# Designing a minibinder against a Serratia ImpA family protein

The target is a type VI secretion system ImpA family N-terminal domain-containing protein from Serratia sp. 506_PEND.

Target sequence: MTFRHPWSPRLLAVLPDDLTESAVSADDPLWEKTETELVKLGSLAHSEVSLDAVALDCLTLLETRTKDMRVLVQLVRCLQHPATAESWSAALVLMDDWLSAWWTLAWPSSPAQKQRLMV

Starting binder: NKDEKKEEKRLLKNALQKALKRLTKIFFEMMKEEEEEEEKDDDDDDSPEEKTKKILEKIIEFFGKIFSESAADFLKELMKEELEEIKKKKKK

In silico complex, binder last:
Amino acid sequence: MTFRHPWSPRLLAVLPDDLTESAVSADDPLWEKTETELVKLGSLAHSEVSLDAVALDCLTLLETRTKDMRVLVQLVRCLQHPATAESWSAALVLMDDWLSAWWTLAWPSSPAQKQRLMV
Amino acid sequence: NKDEKKEEKRLLKNALQKALKRLTKIFFEMMKEEEEEEEKDDDDDDSPEEKTKKILEKIIEFFGKIFSESAADFLKELMKEELEEIKKKKKK
């Protein structure tokens, strides 16, 4: 039996086609907040970052604003960071659910660009 | 906490196997689309084993970059176990 994560229904939430197929807006306030927090991880302020809060912001973005694969990648990175069997399992399950639903439709449209974001 | 560690490892293995099946399908489809976008004169007939190795290498690279080297190492060990089981079945 496969573990099912409580966040899966939110990741699977349907959006209008134009949001599903478009990149997250560079000016989106939630995405800007997310990117700002991620920059702190490489700085003296890294202890101020809550990866749980960043993950929730990514989930909100993927539920309500976009299916941009860059946001998924950040969600996965935040979730797996504790490097435990439980955290890796959660990240894998959520990634699998998202890819199952959105791989074909999500931004970017080019398979080569999608692959570059995965690596 | 040996029992907790065993259960956590089992859940991780199941999640990884499911993700591996999906990633294999995805990378296979991406390889097929790249061949169609290139000129047909560059179409060569990689053996099934060579295509499988390319896909596995990309999946391992993905895990090393998105998750961690530890996750990529765990995936490699799981894949070795699966390959050994396949070889045993082929000898029968």

Every structure and binding outcome here is a computer prediction, not a laboratory measurement.

## Step 1: p.Leu12His and p.Ala19Pro

Problem: In the binder's first helix, Leu12 rests against target Ala85 and Trp88, while Ala19 grazes target Leu92, Met95 and Asp96. Do these substitutions lower predicted binding?

Solution: Yes, sharply, and no reliable complex emerges. Histidine brings polarity to a hydrophobic contact and proline can disrupt a helix, so either could be responsible.

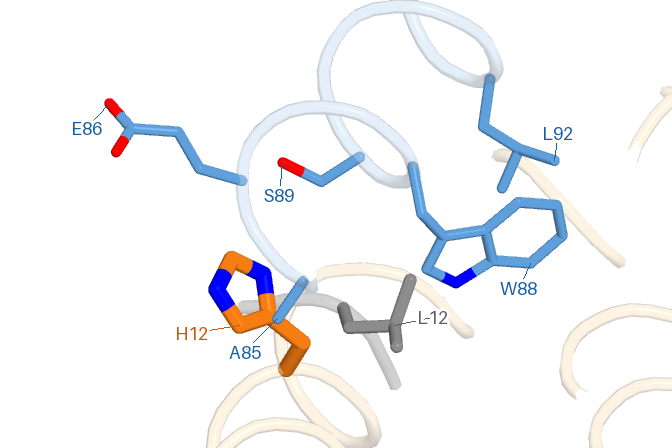
Binder p.Leu12His near target Ala85 and Trp88, with the old side chain gray, the new one orange and target residues blue. Dashes in these pictures mark polar contacts in a single prediction; the discussion ignores those that don't recur across predictions.

## Step 2: p.Lys18Pro and p.Glu61Met

Problem: Binder Lys18 forms a salt bridge with target Asp96, and Glu61, in the second helix, touches target Val119. Is this variant worth pursuing for binding?

Solution: No, it is predicted to bind far worse, with no dependable placement. Losing the salt bridge may matter in this design, but the substitutions are not tested separately.

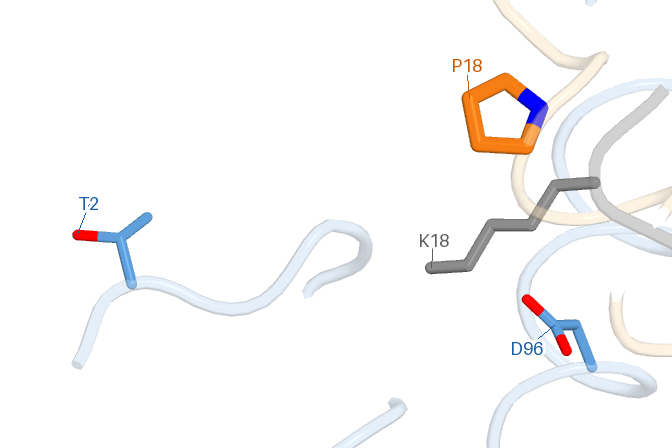
Binder p.Lys18Pro with target Thr2 and Asp96.

## Step 3: p.Lys18Pro, p.Ala19Lys, p.Leu23Ser and p.Phe62Ile

Problem: Binder Lys18 pairs with target Asp96, Ala19 and Leu23 skim the patch around target Met95, and Phe62 lies against target Met95 and Met118. True or false: the variant is predicted to bind less tightly than the running best.

Solution: True, by a wide margin, and its position is uncertain. A charge at 19 and a polar group at 23 probably suit this largely hydrophobic patch poorly.

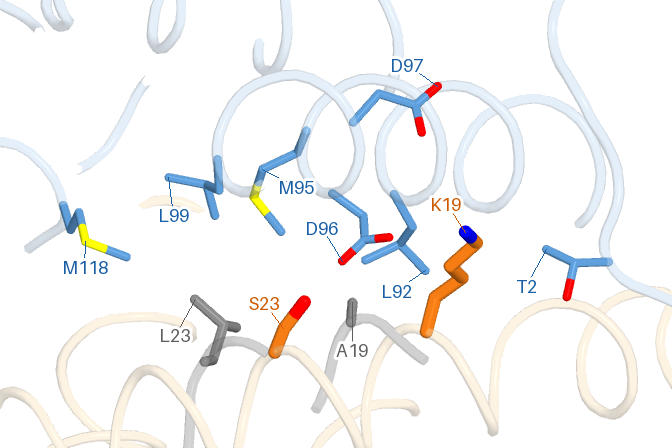
Binder p.Ala19Lys and p.Leu23Ser, overlaid on the earlier pose, near target Leu92, Met95 and Leu99.

## Step 4: p.Leu23Ala, p.Glu33Asp, p.Glu61Leu and p.Phe62Ile

Problem: Binder Leu23 brushes target Met95, Leu99 and Met118, and Glu33 brushes target Pro111. Binder Glu61 meets target Val119, and Phe62 meets target Met95 and Met118. Does predicted binding go down?

Solution: Yes, steeply, leaving no trustworthy pose. Smaller side chains at 23 and 62 may leave target Met95 and Met118 poorly covered.

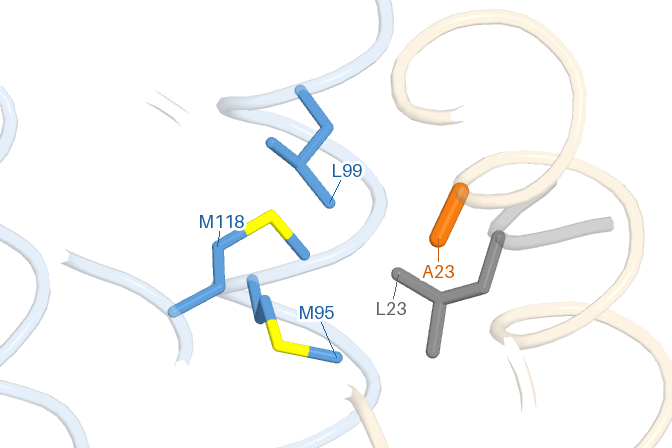
Binder p.Leu23Ala, overlaid on the earlier pose, with target Met95, Leu99 and Met118.

## Step 5: p.Ala19Glu and p.Lys65Arg

Problem: Binder Ala19 lightly touches target Leu92, Met95 and Asp96, and Lys65 leans on target Val119. Does this variant merit pursuing?

Solution: No, modelled binding is much weaker and the docking unresolved. Arginine preserves the charge at 65, so suspicion falls on Glu19, which would place an acid beside hydrophobic side chains and target Asp96.

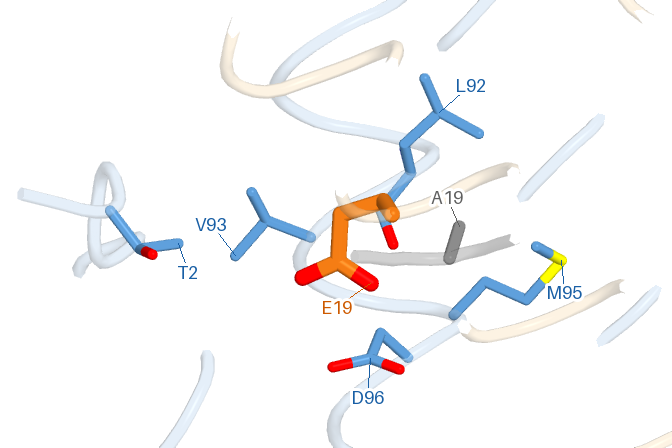
Binder p.Ala19Glu, overlaid on the earlier pose, near target Leu92, Met95 and Asp96.

## Step 6: p.Leu11Ile and p.Met30Phe

Problem: In the binder's first helix, Leu11 just reaches target Ser89, and Met30 sits against target Trp103, Pro111 and Gln115. True or false: predicted binding is weaker than for the running best.

Solution: False; it is predicted to be tighter, and both substitutions carry forward. Binder Ile11 stays marginal, while Phe30 keeps methionine's partners and adds target Met118, although binder Phe27 loses target Gln115. The broad ring probably fills this hydrophobic site better, but its contribution is not isolated.

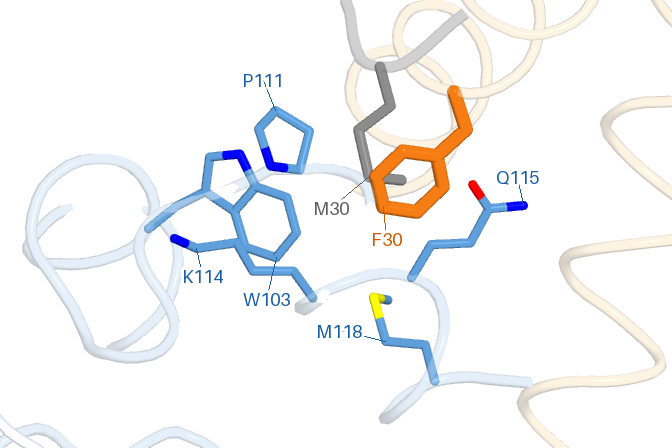
Binder p.Met30Phe among target Trp103, Pro111, Gln115 and Met118.

## Step 7: p.Phe62Tyr and p.Ser70Glu

Problem: Binder Phe62 covers target Met95 and Met118, and Ser70, in the third helix, grazes target Trp88. Does predicted binding fall?

Solution: Yes, a long way, and no convincing complex forms. Both substitutions add polarity near hydrophobic groups, which this particular design may not accommodate.

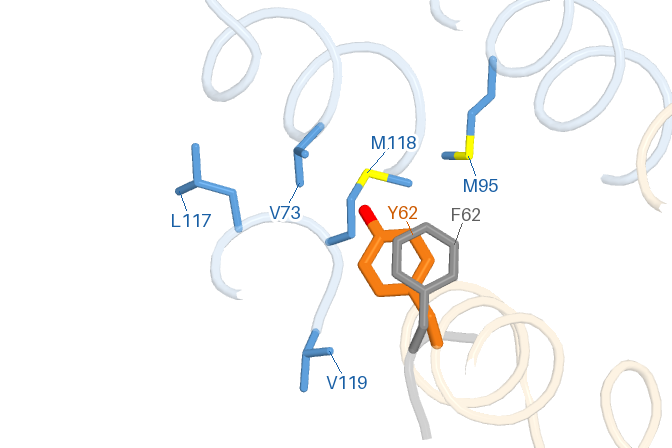
Binder p.Phe62Tyr near target Val73, Met95 and Met118.

## Step 8: p.Glu8Gln and p.Leu16Ile

Problem: Binder Glu8 lies near the like-charged target Glu86, and Leu16 presses on target Leu92. Is the variant worth taking further?

Solution: No, it is expected to bind far worse and has no settled pose. Removing a repulsion should be harmless, so isoleucine's branching near the backbone may spoil the fit against target Leu92.

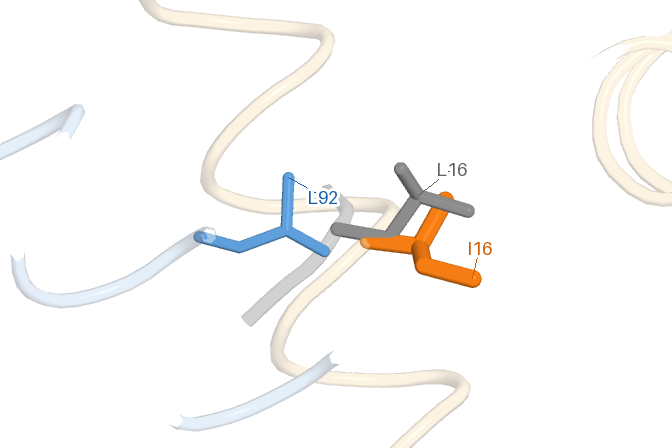
Binder p.Leu16Ile with target Leu92.

## Step 9: p.Phe30Met, p.Glu33Asp, p.Glu61Val and p.Ile66Ala

Problem: Binder Phe30 contacts target Trp103, Pro111, Gln115 and Met118, and Glu33 contacts target Pro111. Binder Glu61 skims target Val119, and Ile66 rests on target Val73 and Val76. True or false: the variant binds less tightly in the prediction.

Solution: True, far less, with no reliable arrangement. Giving up the ring at 30 and the bulk at 66 plausibly weakens separate hydrophobic contacts at once.

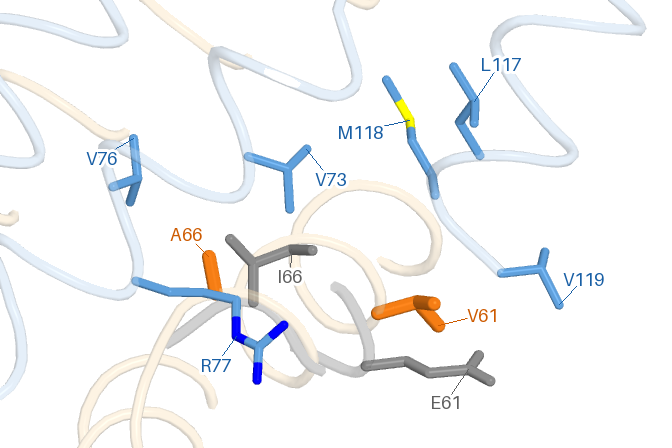
Binder p.Ile66Ala and p.Glu61Val near target Val73, Val76 and Val119.

## Step 10: p.Asp3Glu and p.Leu12Val

Problem: Binder Asp3 has no lasting target contact, while Leu12 lies against target Ala85 and Trp88. Is predicted binding reduced?

Solution: Yes, greatly. Binder Glu3 remains out of contact, and Val12 keeps target Ala85 and gains a backbone hydrogen bond to target Ser89 but misses Trp88. Binder Glu8 now touches target Ala85, and the backbone hydrogen bond to target Gln80 shifts from binder Phe67 to Ser68. The shorter valine may leave too little hydrophobic contact in this design.

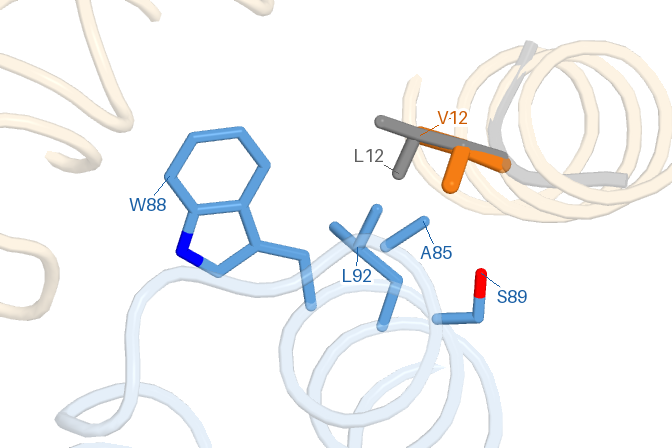
Binder p.Leu12Val with target Ala85, Trp88 and Ser89.

## Step 11: p.Ile11Phe and p.Ile66His

Problem: Binder Ile11 brushes target Ser89, and Ile66 sits on target Val73 and Val76. Is this variant worth pursuing?

Solution: No, computed binding is far poorer and the placement unclear. A polar histidine is probably a poor partner for the valines, though the bulk of Phe11 could also interfere.

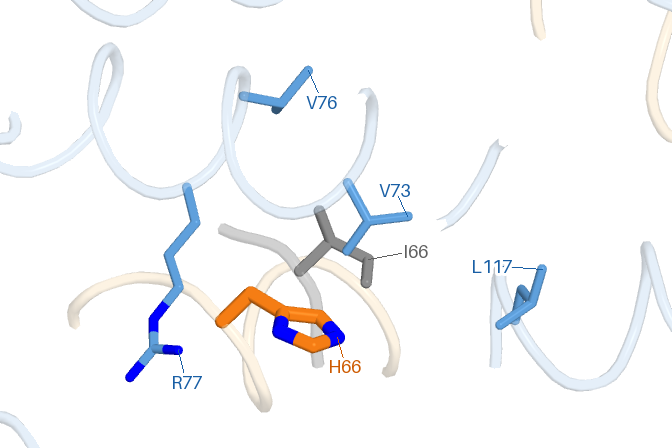
Binder p.Ile66His near target Val73, Val76 and Arg77.

## Step 12: p.Leu12Val and p.Ala19Leu

Problem: Binder Leu12 contacts target Ala85 and Trp88, while Ala19 only skims target Leu92, Met95 and Asp96. True or false: the running best is predicted to bind more tightly than this variant.

Solution: False; the variant has the better predicted binding and becomes the running best. Binder Leu19 now sits firmly against the residues alanine skimmed, while Val12 holds only target Ala85. Elsewhere, binder Phe63 loses target Leu92, Phe67 loses target Trp88 and its hydrogen bond to target Gln80, and Lys18 lies near the like-charged target Arg4. Since Val12 also features in the step 10 decline, the gain probably comes from leucine filling space that alanine left empty.

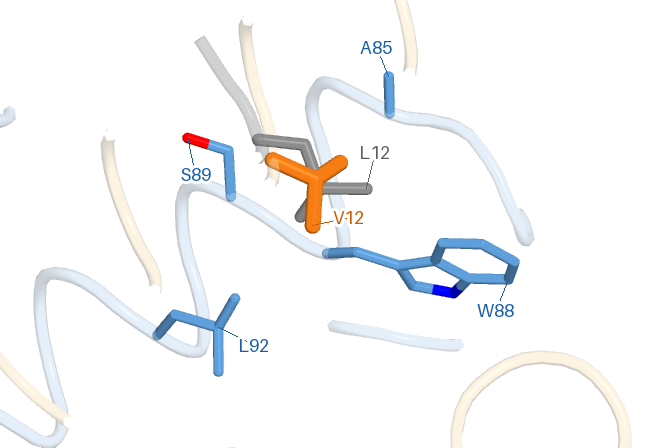
Binder p.Leu12Val near target Ala85, Trp88 and Leu92.

## Step 13: p.Glu8Ala, p.Lys18Pro, p.Phe62Tyr and p.Ser70Glu

Problem: Binder Glu8 touches target Ala85, and Lys18 sits near target Arg4. Binder Phe62 contacts target Met69, Met95 and Met118, and Ser70 grazes target Trp88. Does predicted binding go down?

Solution: No, it goes up, and all four substitutions carry forward. Binder Ala8 and Pro18 make only faint contacts, Tyr62 keeps target Met118, and Glu70 settles against target Trp88. Binder Ile11 gains a backbone hydrogen bond to target Ser89, while Ile66 loses target Val76.

Removing the positive charge near target Arg4 may help, but no substitution can be singled out. Pro18, Tyr62 and Glu70 all appear in earlier variants that fare badly, so their effects seem to depend on the surrounding sequence, perhaps on Leu19.

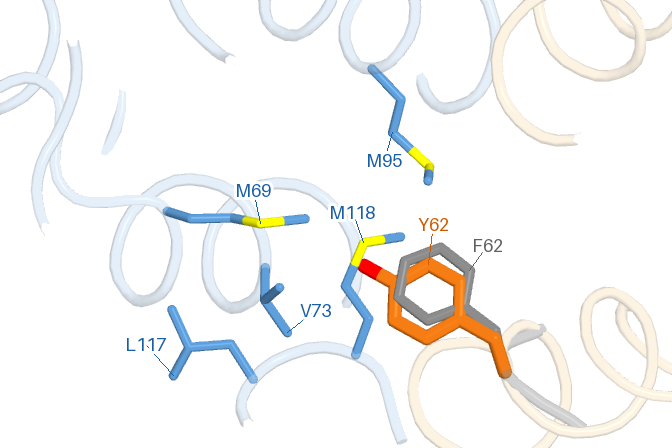
Binder p.Phe62Tyr near target Met69, Met95 and Met118.

## Step 14: p.Glu35Ala and p.Lys58Gln

Problem: Neither binder Glu35, in the first helix, nor Lys58, in the second, holds a steady target contact. Is the variant worth pursuing for binding?

Solution: No, it is predicted to bind much worse. Binder Ala35 stays clear of the target and Gln58 grazes target Gln115. However, binder Ile26 loses target Leu99, and Phe30 loses target Trp103 and Met118, suggesting that the substitutions indirectly shift the first helix.

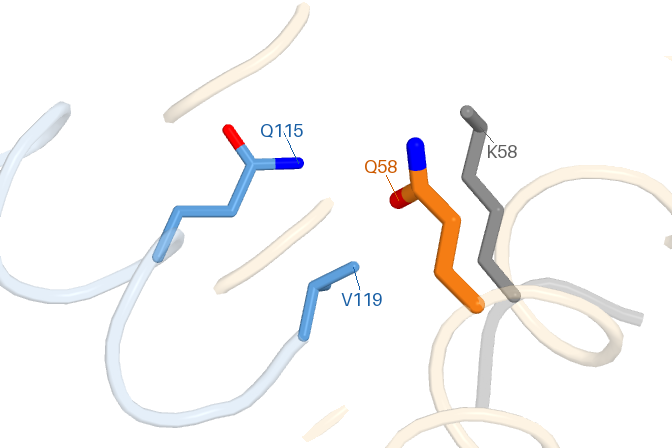
Binder p.Lys58Gln with target Gln115 and Val119.

## Step 15: p.Val12Phe, p.Ile26Gln, p.Lys65Phe and p.Phe74His

Problem: Binder Val12 touches target Ala85 and Trp88, Ile26 touches target Leu99 and Trp103, and Phe74 touches target Trp88. Binder Lys65 hydrogen-bonds to target Arg77 and Val119. True or false: modelled binding is weaker than for the running best.

Solution: True, much weaker, with no credible pose. Polar side chains at 26 and 74 probably pack poorly against the tryptophans, and the new rings at 12 and 65 may crowd the interface.

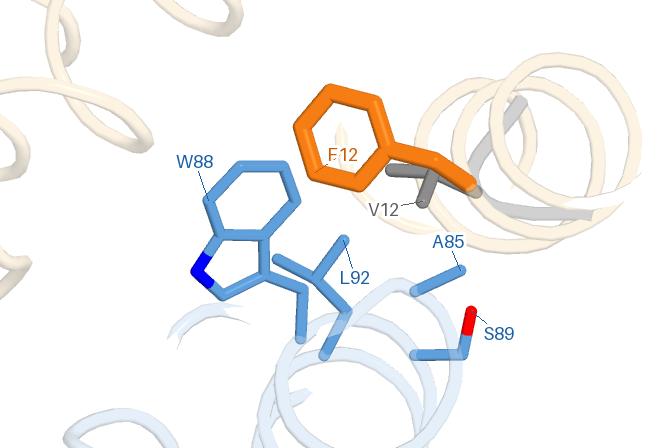
Binder p.Val12Phe near target Ala85, Trp88 and Leu92.

## Step 16: p.Asp46Leu and p.Leu83Ala

Problem: Binder Asp46, in a loop, and Leu83, in the third helix, make no lasting contact with the target. Does predicted binding drop?

Solution: Yes, heavily, and the complex becomes uncertain. Target contacts do not explain this; the binder's own fold may be disturbed.

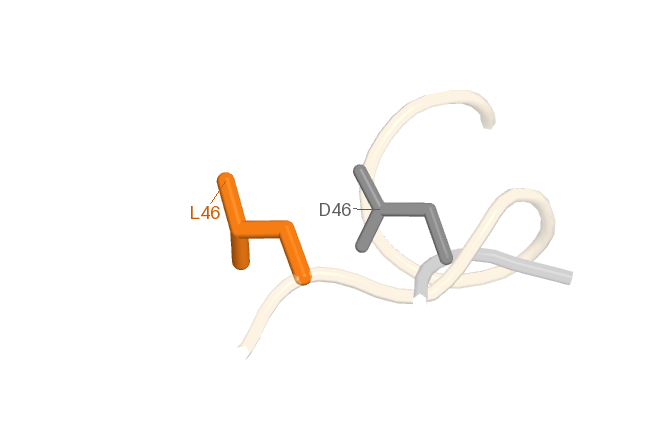
Binder p.Asp46Leu, overlaid on the earlier pose, with no target residue near enough to draw.

## Step 17: p.Glu34Asp and p.Lys54Ile

Problem: Binder Glu34 hydrogen-bonds to target Gln115, while Lys54 has no steady partner on the target. Is this variant worth adopting?

Solution: Not for binding, which is predicted to be about unchanged, so the running best stays. Binder Asp34 keeps the hydrogen bond and Ile54 remains out of contact, though Ser68 loses its backbone hydrogen bond to target Gln80. Either acid seems able to serve at 34.

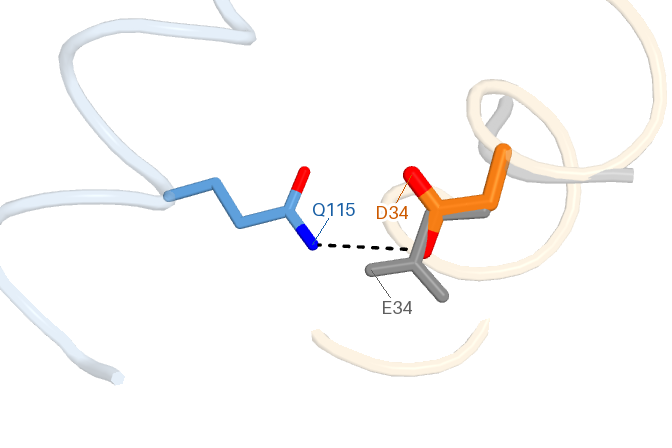
Binder p.Glu34Asp with target Gln115.

## Step 18: p.Arg22Met and p.Tyr62Trp

Problem: Binder Arg22 forms a salt bridge with target Asp96 and lies along target Leu99 and Ser100, while Tyr62 rests on target Met118. True or false: the variant is predicted to bind less tightly than the running best.

Solution: True, its predicted binding is weaker. Binder Met22 keeps the packing but cannot form the salt bridge, and Trp62 adds target Met95. Binder Phe67 gains target Arg77 and Trp88, while Ile11 loses target Ala85 and Ser89. The lost charge pair may outweigh the added packing.

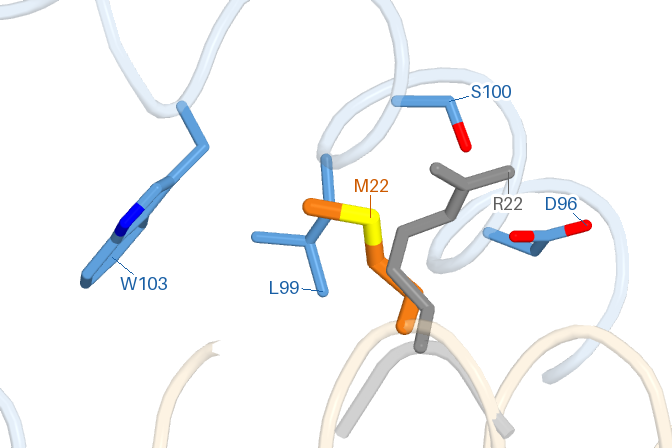
Binder p.Arg22Met near target Asp96, Leu99 and Ser100.

## Step 19: p.Leu16Phe and p.Phe67Tyr

Problem: Binder Leu16 presses on target Leu92, and Phe67, in a loop, nestles among target Val76, Gln80, Ala91, Leu92 and Met95. Does predicted binding go down?

Solution: Yes, substantially, with no dependable pose. A ring at 16 may be too bulky, and tyrosine's hydroxyl may not suit the mostly hydrophobic pocket around 67.

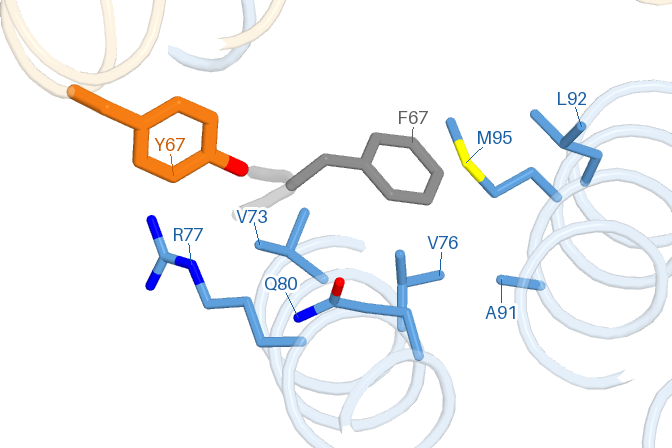
Binder p.Phe67Tyr, overlaid on the earlier pose, among target Val76, Gln80, Ala91, Leu92 and Met95.

## The final design

The best design overall comes from step 13 and carries p.Glu8Ala, p.Leu11Ile, p.Leu12Val, p.Lys18Pro, p.Ala19Leu, p.Met30Phe, p.Phe62Tyr and p.Ser70Glu. It is predicted to bind far better than the starting binder, with a confidently modelled interface.

Final sequence: NKDEKKEAKRIVKNALQPLLKRLTKIFFEFMKEEEEEEEKDDDDDDSPEEKTKKILEKIIEYFGKIFSEEAADFLKELMKEELEEIKKKKKK

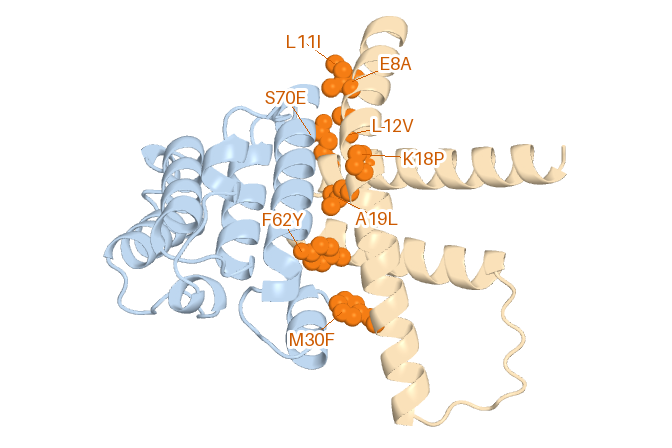
The final complex, with the target pale blue, the binder pale orange and side chains that differ from the start as orange spheres.

## What this target wants from a binder

The predictions favor hydrophobic cover along the target surface running from Trp88 through Leu92, Met95 and Leu99 to Trp103 and Met118. The binder's first helix supplies much of it through Val12, Leu16, Leu19, Leu23, Ile26, Phe27 and Phe30. Leucine at 19 and phenylalanine at 30 have the best support, although each arrives with another substitution.

Beyond that helix, the predictions favor an aromatic residue at binder position 62 against target Met118, Ile66 near target Val73, and Phe67 in the pocket by target Val76 and Leu92. Binder Glu70, Ala71 and Phe74 cover target Trp88. The favored polar contacts join binder Arg22 to target Asp96, an acid at binder position 34 to target Gln115, binder Lys65 to target Arg77 and Val119, and binder Ser68 to target Gln80.

The predictions disfavor variants with charge or proline at binder position 19, smaller or polar residues at 23 and 66, or replacements for Leu16, Arg22 and Phe67, though all of these are tested in combinations. Residues outside the interface are not automatically safe to change, and a substitution that fares poorly in one design can be part of a predicted improvement in another.